# Side-chain changes in a minibinder against a PepSY domain protein

The target was a PepSY domain-containing protein from Mycobacteriales.

Target sequence: MRTAAGDVPNGRVFDVELETDDGRQVFDIKVASGGDEVKVLVDQPGEQVIRKNQSDRPSDDVAKVETAGIDAERALEVAAEREPEAKLSEMEIDTNRDGVLIWQVELVRADGSDVEIDIDAHSGAVVGTDQG

Starting binder sequence: SEELERAYKKIERELEAEGKEFRKYVRANPEKRERLMENALVAMFMAARYAEKLRELKEKLAQ

A model of the two together, with the target as the first chain:
């Protein structure tokens, strides 16, 4: 189902990390937009943008995410289907040891154990899991 | 400048409203989604849209 506006953003998220900023949990998110890298902090409830920075030196991951066939949101959905009770710790675009472009999605289960789900960034297929 | 700061604040208000609408969309689809993952999806949407709005603002100001 499309959003109420019917639009999808052009920016491509390539890195998400749940971290602490000034005593509060925040999502630290990196977005590729027009060849630029924008870093955005959003509060943990997903209600407010706290801070932004545009990088003068975008990382190599900007180019990687622009070639991806699936976006970060779809990759998170794939990971959530496998671990619906776990919570996101971090995710990022990367190239694995075999040269395959993947989304690495790290989740933490209620018992504190970690699981990493690697998703082929072109096909959306799960290509690996790594248990903590 | 005050004009640029006002533009940023307008963008932030629009984004908060759009994030709330996107959250409704997210909730309509999954049954068993953990709330932190729902929050992450909304945060990613907001971040991507913010980057888009910043680029559009820069293009306007360059004209």
């Amino acid at each position: 189902m499309r959003t109420a506006a019917g639009d999808v953003p052009n920016g491509r998220v390539f890195d998400v990390e749940l971290e602490t900023d000034d005593g509060r949990q925040v999502f630290d998110i990196k977005v590729a937009s027009g060849g630029d890298e924008v870093k955005v902090l959003v509060d943990q409830p997903g209600e407010q943008v706290i801070r932004k920075n545009q990088s003068d030196r975008p990382s190599d991951d900007v180019a990687k995410v622009e070639t991806a066939g699936i976006d970060a949101e779809r990759a998170l959905e794939v990971a959530a289907e496998r671990e619906p009770e776990a919570k996101l710790s971090e995710m990022e675009i990367d190239t694995n040891r075999d040269g395959v472009l993947i989304w690495q999605v790290e989740l933490v289960r209620a018992d504190g154990s970690d699981v990493e789900i690697d998703i082929d960034a072109h096909s959306g297929a799960v290509v690996g899991t790594d248990q903590g | 400048s005050e004009e640029l700061e006002r533009a940023y604040k307008k963008i932030e208000r629009e984004l908060e409203a759009e994030g709330k609408e996107f959250r409704k969309y997210v909730r309509a689809n999954p049954e068993k989604r953990e709330r932190l993952m729902e929050n992450a999806l909304v945060a990613m949407f907001m971040a991507a849209r913010y980057a888009e709005k910043l680029r559009e603002l820069k293009e306007k100001l360059a004209q």

Every structure and outcome described here was computed, and none was measured.

## 1. Glu52 to Asp

Glu52, in the binder's second helix, hydrogen-bonded to the backbone of target Asn10. When it was changed to Asp, predicted affinity increased, and this design became the parent for the next step.

Asp52 lay against target Pro9 and Asn10 and hydrogen-bonded to the backbone of both Asn10 and Gly11. The shorter side chain probably placed the same carboxylate at a better distance from this loop.

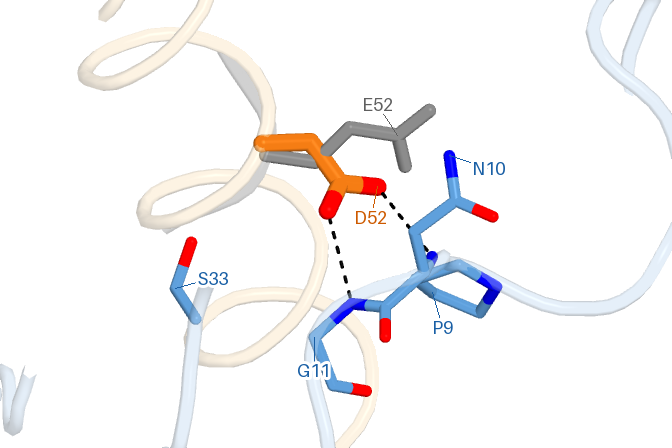
Binder Glu52 to Asp beside target Pro9, Asn10 and Gly11, with the old side chain gray, the new one orange and target residues blue. Dashes in these pictures mark polar contacts in a single prediction; the text goes by what most predictions agree on, which may be fewer bonds.

## 2. Arg35 to Lys

Arg35, in the loop between the binder's helices, had no consistent contact with the target. Changing it to Lys was predicted to be neutral, so the parent stayed.

Lys35 rested against target Glu81, and binder Arg49 gained a hydrogen bond to the backbone of target Asp7. These extra contacts brought no evident advantage.

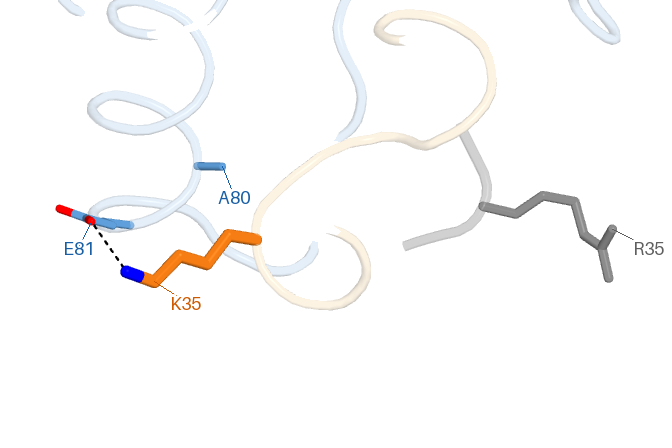
Binder Arg35 to Lys near target Ala80 and Glu81, with the old binder overlaid on the new pose.

## 3. Asn39 to Leu and Ala47 to Trp

Both changes fell in the second helix. Binder Asn39 touched target Phe27, Gln44 and Pro45 and hydrogen-bonded to the Gln44 backbone, while binder Ala47 sat against target Ile29 and Val40. The variant scored far below the parent and was dropped.

It could not be placed reliably on the target. Tryptophan may have been too bulky where alanine met the target's strands, and leucine cannot make a side-chain hydrogen bond, but the two effects were not separated.

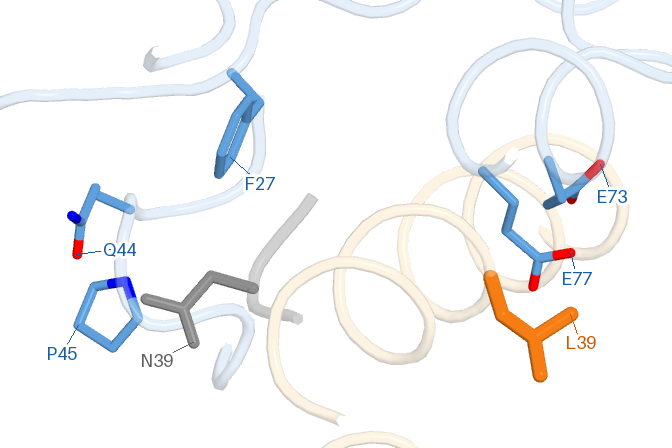
Binder Asn39 to Leu, overlaid on the parent's pose near target Phe27, Gln44 and Pro45.

## 4. Met44 to Tyr and Ala47 to Met

On the same helix, binder Met44 contacted target Val13, Val16 and Ala72, and binder Ala47 faced target Ile29 and Val40. With both enlarged, computed binding went down sharply, and neither change was kept.

Again, no trustworthy bound arrangement emerged. This step and the previous one both added bulk at position 47, which suggested little room there, although a rigid tyrosine might also have fitted poorly in place of flexible Met44.

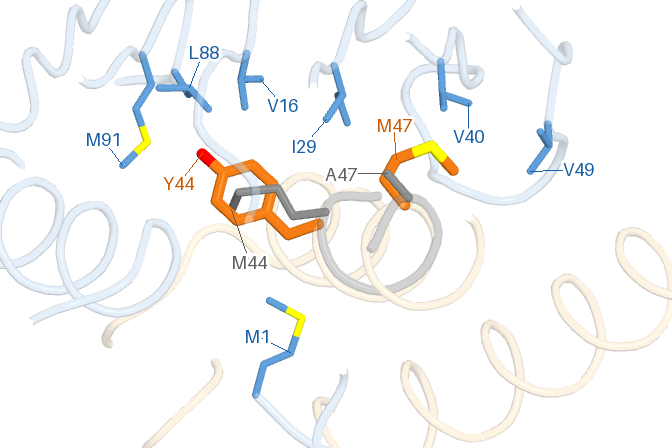
Binder Met44 to Tyr and Ala47 to Met, with target Val16, Ile29, Val40 and Met91.

## 5. Glu16 to His and Tyr25 to Asn

In the first helix, binder Glu16 grazed target Glu47 and Gln48, and binder Tyr25 leaned on target Arg2. The pair of changes scored level with the parent and was set aside.

His16 hydrogen-bonded to the backbone of target Glu47, while Asn25 only brushed target Thr3. A small gain may have offset a small loss, or neither position mattered much.

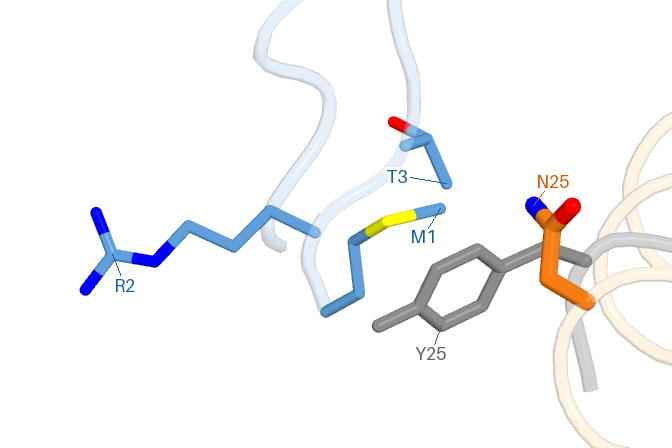
Binder Tyr25 to Asn beside target Met1, Arg2 and Thr3.

## 6. Met37 to Asp

Met37, in the binder's loop, lay against Leu76, Glu77 and Ala80 of a target helix. The change to Asp was predicted to be beneficial and was carried forward.

Asp37 instead contacted target Lys87 and hydrogen-bonded to the backbone of target Leu88, a residue that binder Ala40 now touched too. A carboxylate suits a backbone amide beside a lysine, and this anchor apparently outweighed losses elsewhere, including the hydrogen bond from binder Asn39.

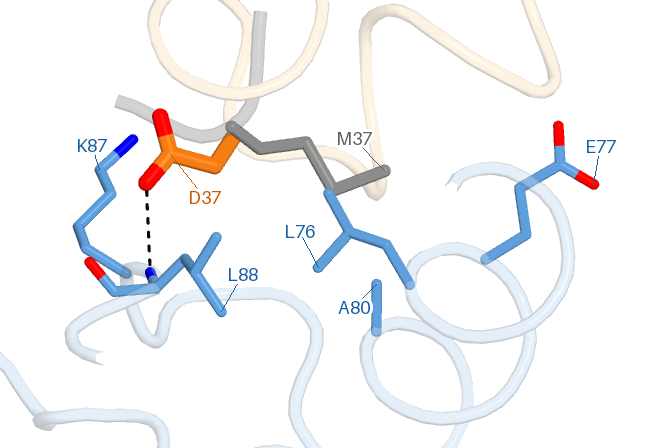
Binder Met37 to Asp among target Leu76, Glu77, Ala80, Lys87 and Leu88.

## 7. Arg35 to Lys

This change was tried again with Asp37 in the loop, where binder Arg35 now skimmed target Ala80, Glu81 and Pro84. Predicted affinity was essentially unchanged, and arginine stayed.

Lys35 made the same faint contacts, as might be expected when one long, positive side chain replaces another at an interface's edge.

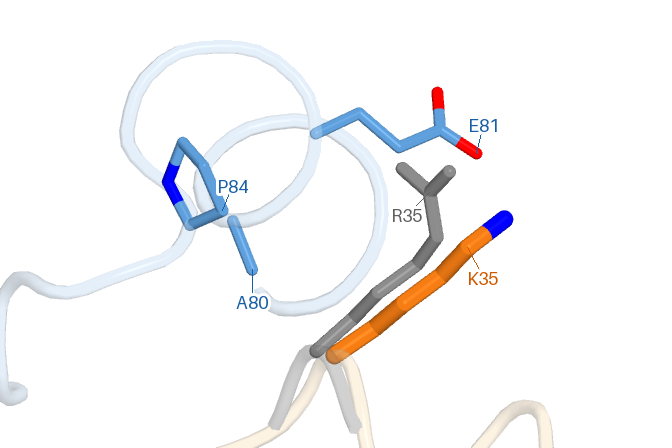
Binder Arg35 to Lys near target Ala80, Glu81 and Pro84.

## 8. Glu16 to Asn and Arg35 to Lys

Binder Glu16 scarcely reached target Glu47, and binder Arg35 still skimmed target Ala80, Glu81 and Pro84. Computed binding held steady when both were changed, leaving the parent in place.

Asn16 met target Gln48 and hydrogen-bonded to the backbone of target Val49, while Lys35 remained peripheral. Binder Asn39 recovered its hydrogen bond, but binder Asp37 lost its bond to target Leu88, so gains and losses may have cancelled.

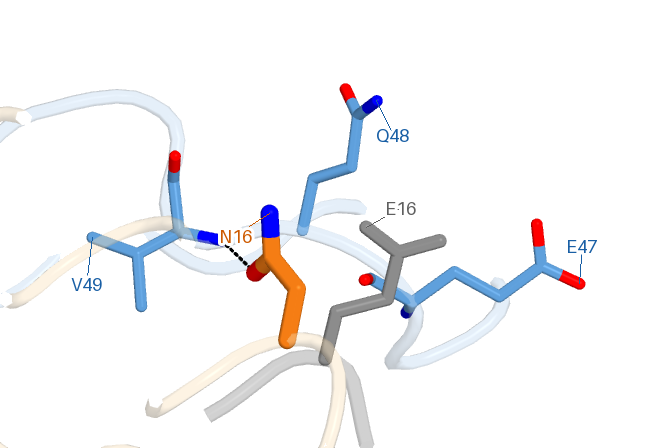
Binder Glu16 to Asn alongside target Glu47, Gln48 and Val49.

## 9. Arg35 to Asp

This step reversed the charge of binder Arg35, which lightly touched target Ala80, Glu81 and Pro84. The variant scored about the same as the parent and was not adopted.

Asp35 only grazed target Ala80 and Pro84. Hydrogen bonds appeared from binder Asn39 and Lys58 to target Gln44 and Gln54, respectively, without evident benefit. Charge at position 35 seemed to matter little in this parent.

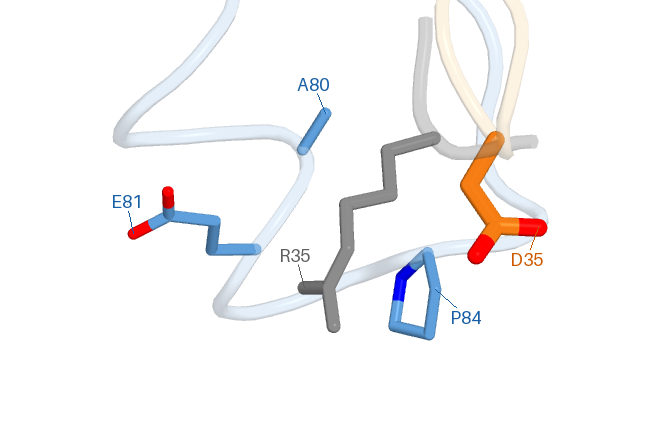
Binder Arg35 to Asp near target Ala80, Glu81 and Pro84.

## 10. Glu21 to Asp and Asp52 to Ile

Binder Glu21, in the first helix, just brushed target Ala4. Binder Asp52 touched target Pro9 and hydrogen-bonded to the backbone of target Asn10 and Gly11. Predicted affinity decreased greatly, and the pair was discarded.

The variant had no dependable placement on the target. The likelier cause was Ile52, whose side chain cannot supply aspartate's hydrogen bonds, though a contribution from Asp21 was not excluded.

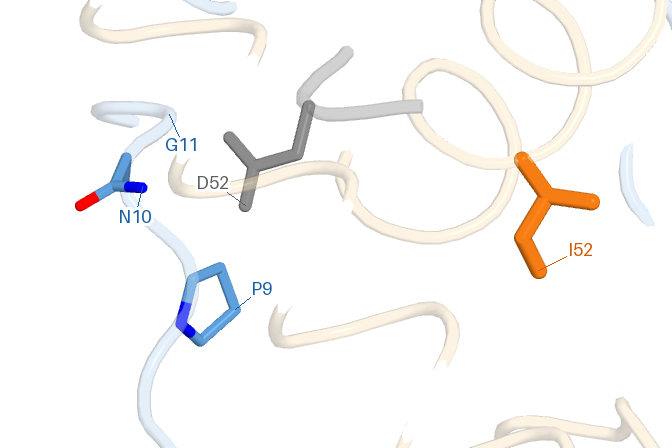
Binder Asp52 to Ile, overlaid on the parent's pose beside target Pro9, Asn10 and Gly11.

## 11. Leu15 to Val and Glu16 to Asn

These neighbours in the binder's first helix made only glancing contacts, Leu15 with target Val49 and Glu16 with target Glu47. Computed binding went up, and both changes entered the parent.

Val15 settled against target Val49, while Asn16 hydrogen-bonded to that residue's backbone and touched target Gln48. Binder Met44 and Met46 also reached target Met91 and Val42, respectively, and binder Arg23 bonded to the backbone of target Gly46. Asn16 had made the same contacts in step 8 without a net gain, so the compact valine probably contributed, alone or together with it.

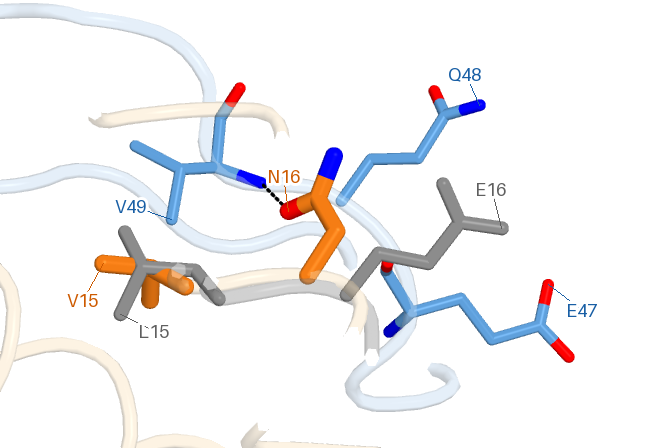
Binder Leu15 to Val and Glu16 to Asn alongside target Glu47, Gln48 and Val49.

## 12. Leu36 to Ala and Ala48 to Gln

Leu36, in the binder's loop, rested on target Leu76 and Glu77, and Ala48, in its second helix, on target Pro9 and Gly11. Together the changes were predicted to be neutral and were not retained.

Ala36 kept only faint contact with the target helix, whereas Gln48 extended to target Val13 and hydrogen-bonded to its backbone. The new bond may have compensated for lost hydrophobic packing.

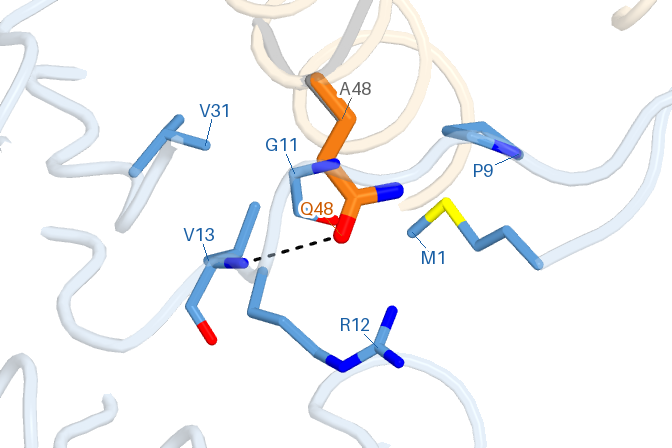
Binder Ala48 to Gln near target Pro9, Gly11 and Val13.

## 13. Arg35 to Lys

In the current parent, binder Arg35 formed a salt bridge with target Glu81. The lysine variant scored on a par with that parent, which was kept.

Lys35 merely brushed target Ala80, and binder Met44 lost contact with target Met91. The salt bridge was apparently worth little, as is common for charge pairs exposed to water.

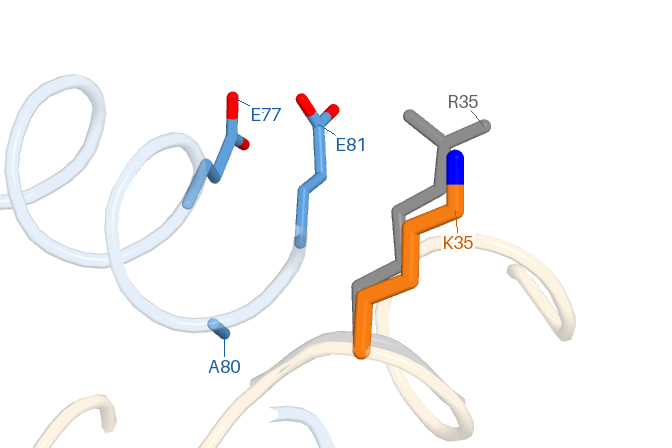
Binder Arg35 to Lys near target Glu77, Ala80 and Glu81.

## 14. Asn16 to Tyr and Ala43 to Leu

Binder Asn16 touched target Gln48 and bonded to the backbone of target Val49. Binder Ala43, in the second helix, sat against target Phe27 and Val42. Enlarging both was predicted to be deleterious, so the parent stood.

Tyr16 lay against target Glu47 without the backbone bond, Leu43 found no new partners, and binder Met46 lost contact with target Glu47. Either the missing bond or crowding by leucine could have been responsible.

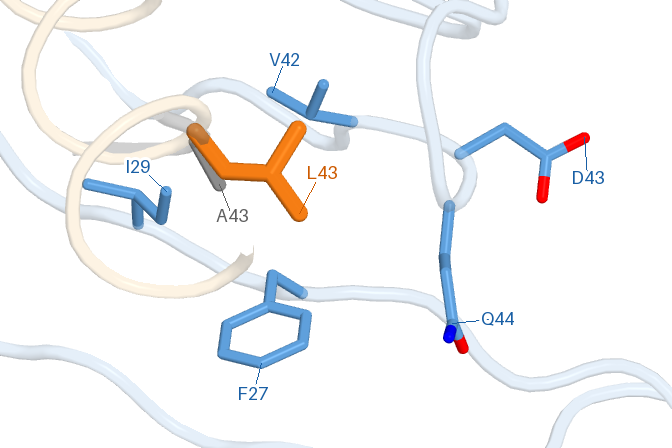
Binder Ala43 to Leu facing target Phe27, Ile29 and Val42.

## 15. Leu41 to Val and Arg49 to Asn

In the second helix, binder Leu41 contacted target Glu73 and binder Arg49 contacted target Pro9. Shortening both left predicted affinity about where it was, and neither change was carried forward.

Val41 still reached target Glu73, while Asn49 hardly met target Pro9. Neither position appeared to need its longer side chain.

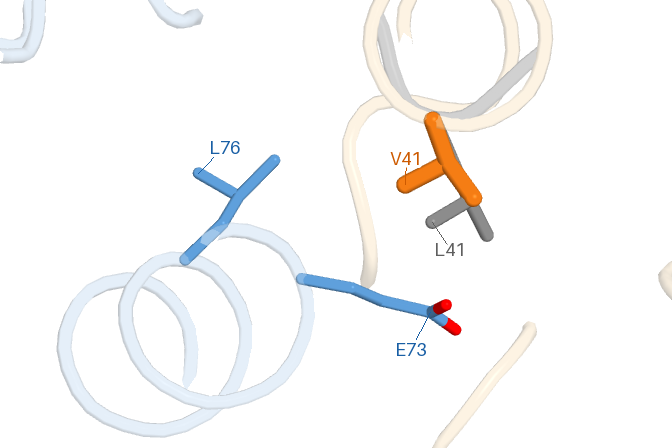
Binder Leu41 to Val beside target Glu73 and Leu76.

## 16. Arg33 to Tyr and Arg35 to Glu

Of these two arginines in the binder's loop, Arg33 had no lasting target contact and Arg35 paired with target Glu81. The variant scored above the parent and replaced it.

Tyr33 grazed target Glu73, and Glu35 skimmed target Ala80, Pro84 and Glu85, contacts too light to explain the result. Elsewhere, binder Met44 gained target Ala72 and binder Met46 gained target Val49, while some other contacts lapsed. The altered loop may have let the helices seat differently, but neither change was tested alone.

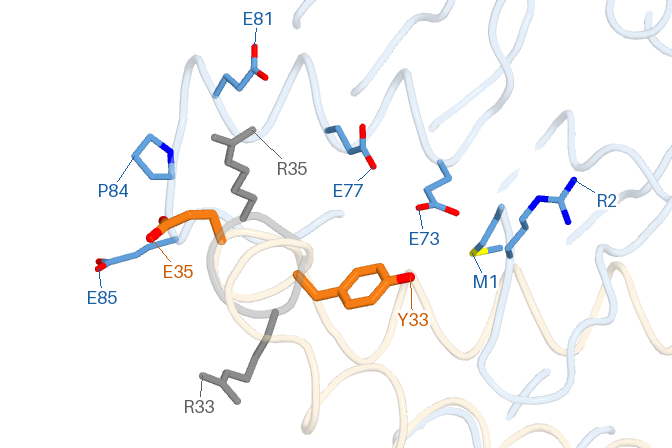
Binder Arg33 to Tyr and Arg35 to Glu, with target Glu73, Glu81, Pro84 and Glu85.

## 17. Tyr8 to Lys and Met46 to Lys

Binder Tyr8, in the first helix, lay against target Arg51. Binder Met46, in the second, spanned target Val42 and Gly46 through Val49. With lysine at both positions, computed binding went down, and the variant was rejected.

Lys8 made no stable target contact, and binder Glu5 and Glu12 lost their salt bridges to target Arg51, though Glu12 found target Lys52. Lys46 bonded to the backbone of target Gly46 and Glu47 but no longer touched Val42. Repulsion near target Arg51 and reduced hydrophobic packing were both plausible causes.

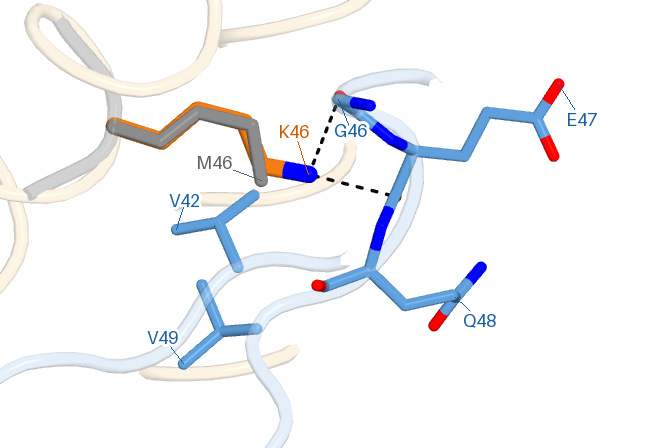
Binder Met46 to Lys among target Val42, Gly46, Glu47, Gln48 and Val49.

## 18. Asn39 to Leu and Ala51 to Leu

Along the second helix, binder Asn39 touched target Phe27 and Pro45, and binder Ala51 touched target Val31 and Val38. Predicted affinity decreased with the two leucines, and the parent was retained.

Leu39 kept the same partners, while Leu51 added target Ala32 and Ser33. Binder Glu5 and Tyr8 lost their hold on target Arg51. Extra bulk at position 51 may have shifted the binder, although Leu39 could also have contributed.

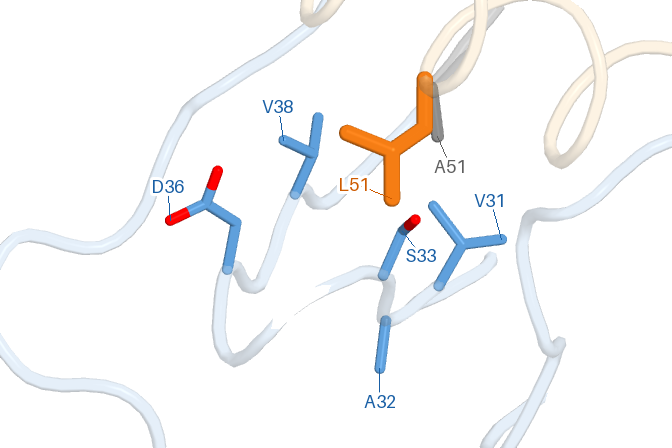
Binder Ala51 to Leu facing target Val31, Ala32, Ser33 and Val38.

## The resulting design and what the predictions favor

The best design came from step 16 and scored far above the start, with a confidently predicted interface. It carried Leu15 to Val, Glu16 to Asn, Arg33 to Tyr, Arg35 to Glu, Met37 to Asp and Glu52 to Asp.

Final binder sequence: SEELERAYKKIEREVNAEGKEFRKYVRANPEKYEELDENALVAMFMAARYADKLRELKEKLAQ

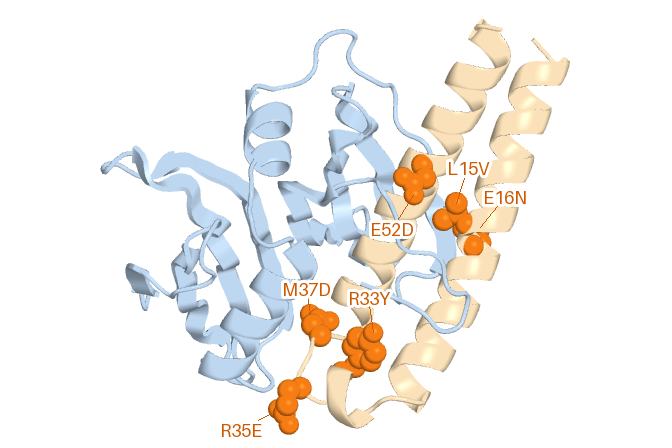
The whole final complex, with the target pale blue, the binder pale orange and side chains that differ from the start as orange spheres.

The predictions favored a hydrophobic face on the binder's second helix. Small alanines at 40, 43, 47 and 51 lay against the target's strands, around Phe27, Ile29, Val31, Val38 and Val42. Flexible methionines reached farther, binder Met44 to target Val13, Val16, Ala72 and Met91, and binder Met46 to target Val42 and Val49.

Around this face, they favored short polar side chains that bonded to target backbone: Asp52 at target Asn10 and Gly11, Asp37 at target Leu88, and Asn16, accompanied by Val15, at target Val49. The aspartates had the clearest support, since each was tested alone. Binder Glu5, Tyr8 and Glu12 complemented target Arg51. Binder positions 35, 41 and 49 appeared tolerant, and Tyr33 with Glu35 was favored for reasons that remained unclear.

The predictions argued against bulk at binder positions 43, 47 and 51, tyrosine at 16 or 44, leucine at 39, isoleucine at 52, and lysine at 8 or 46. Each of these was tried alongside another change, so the warnings apply most firmly to the pairs.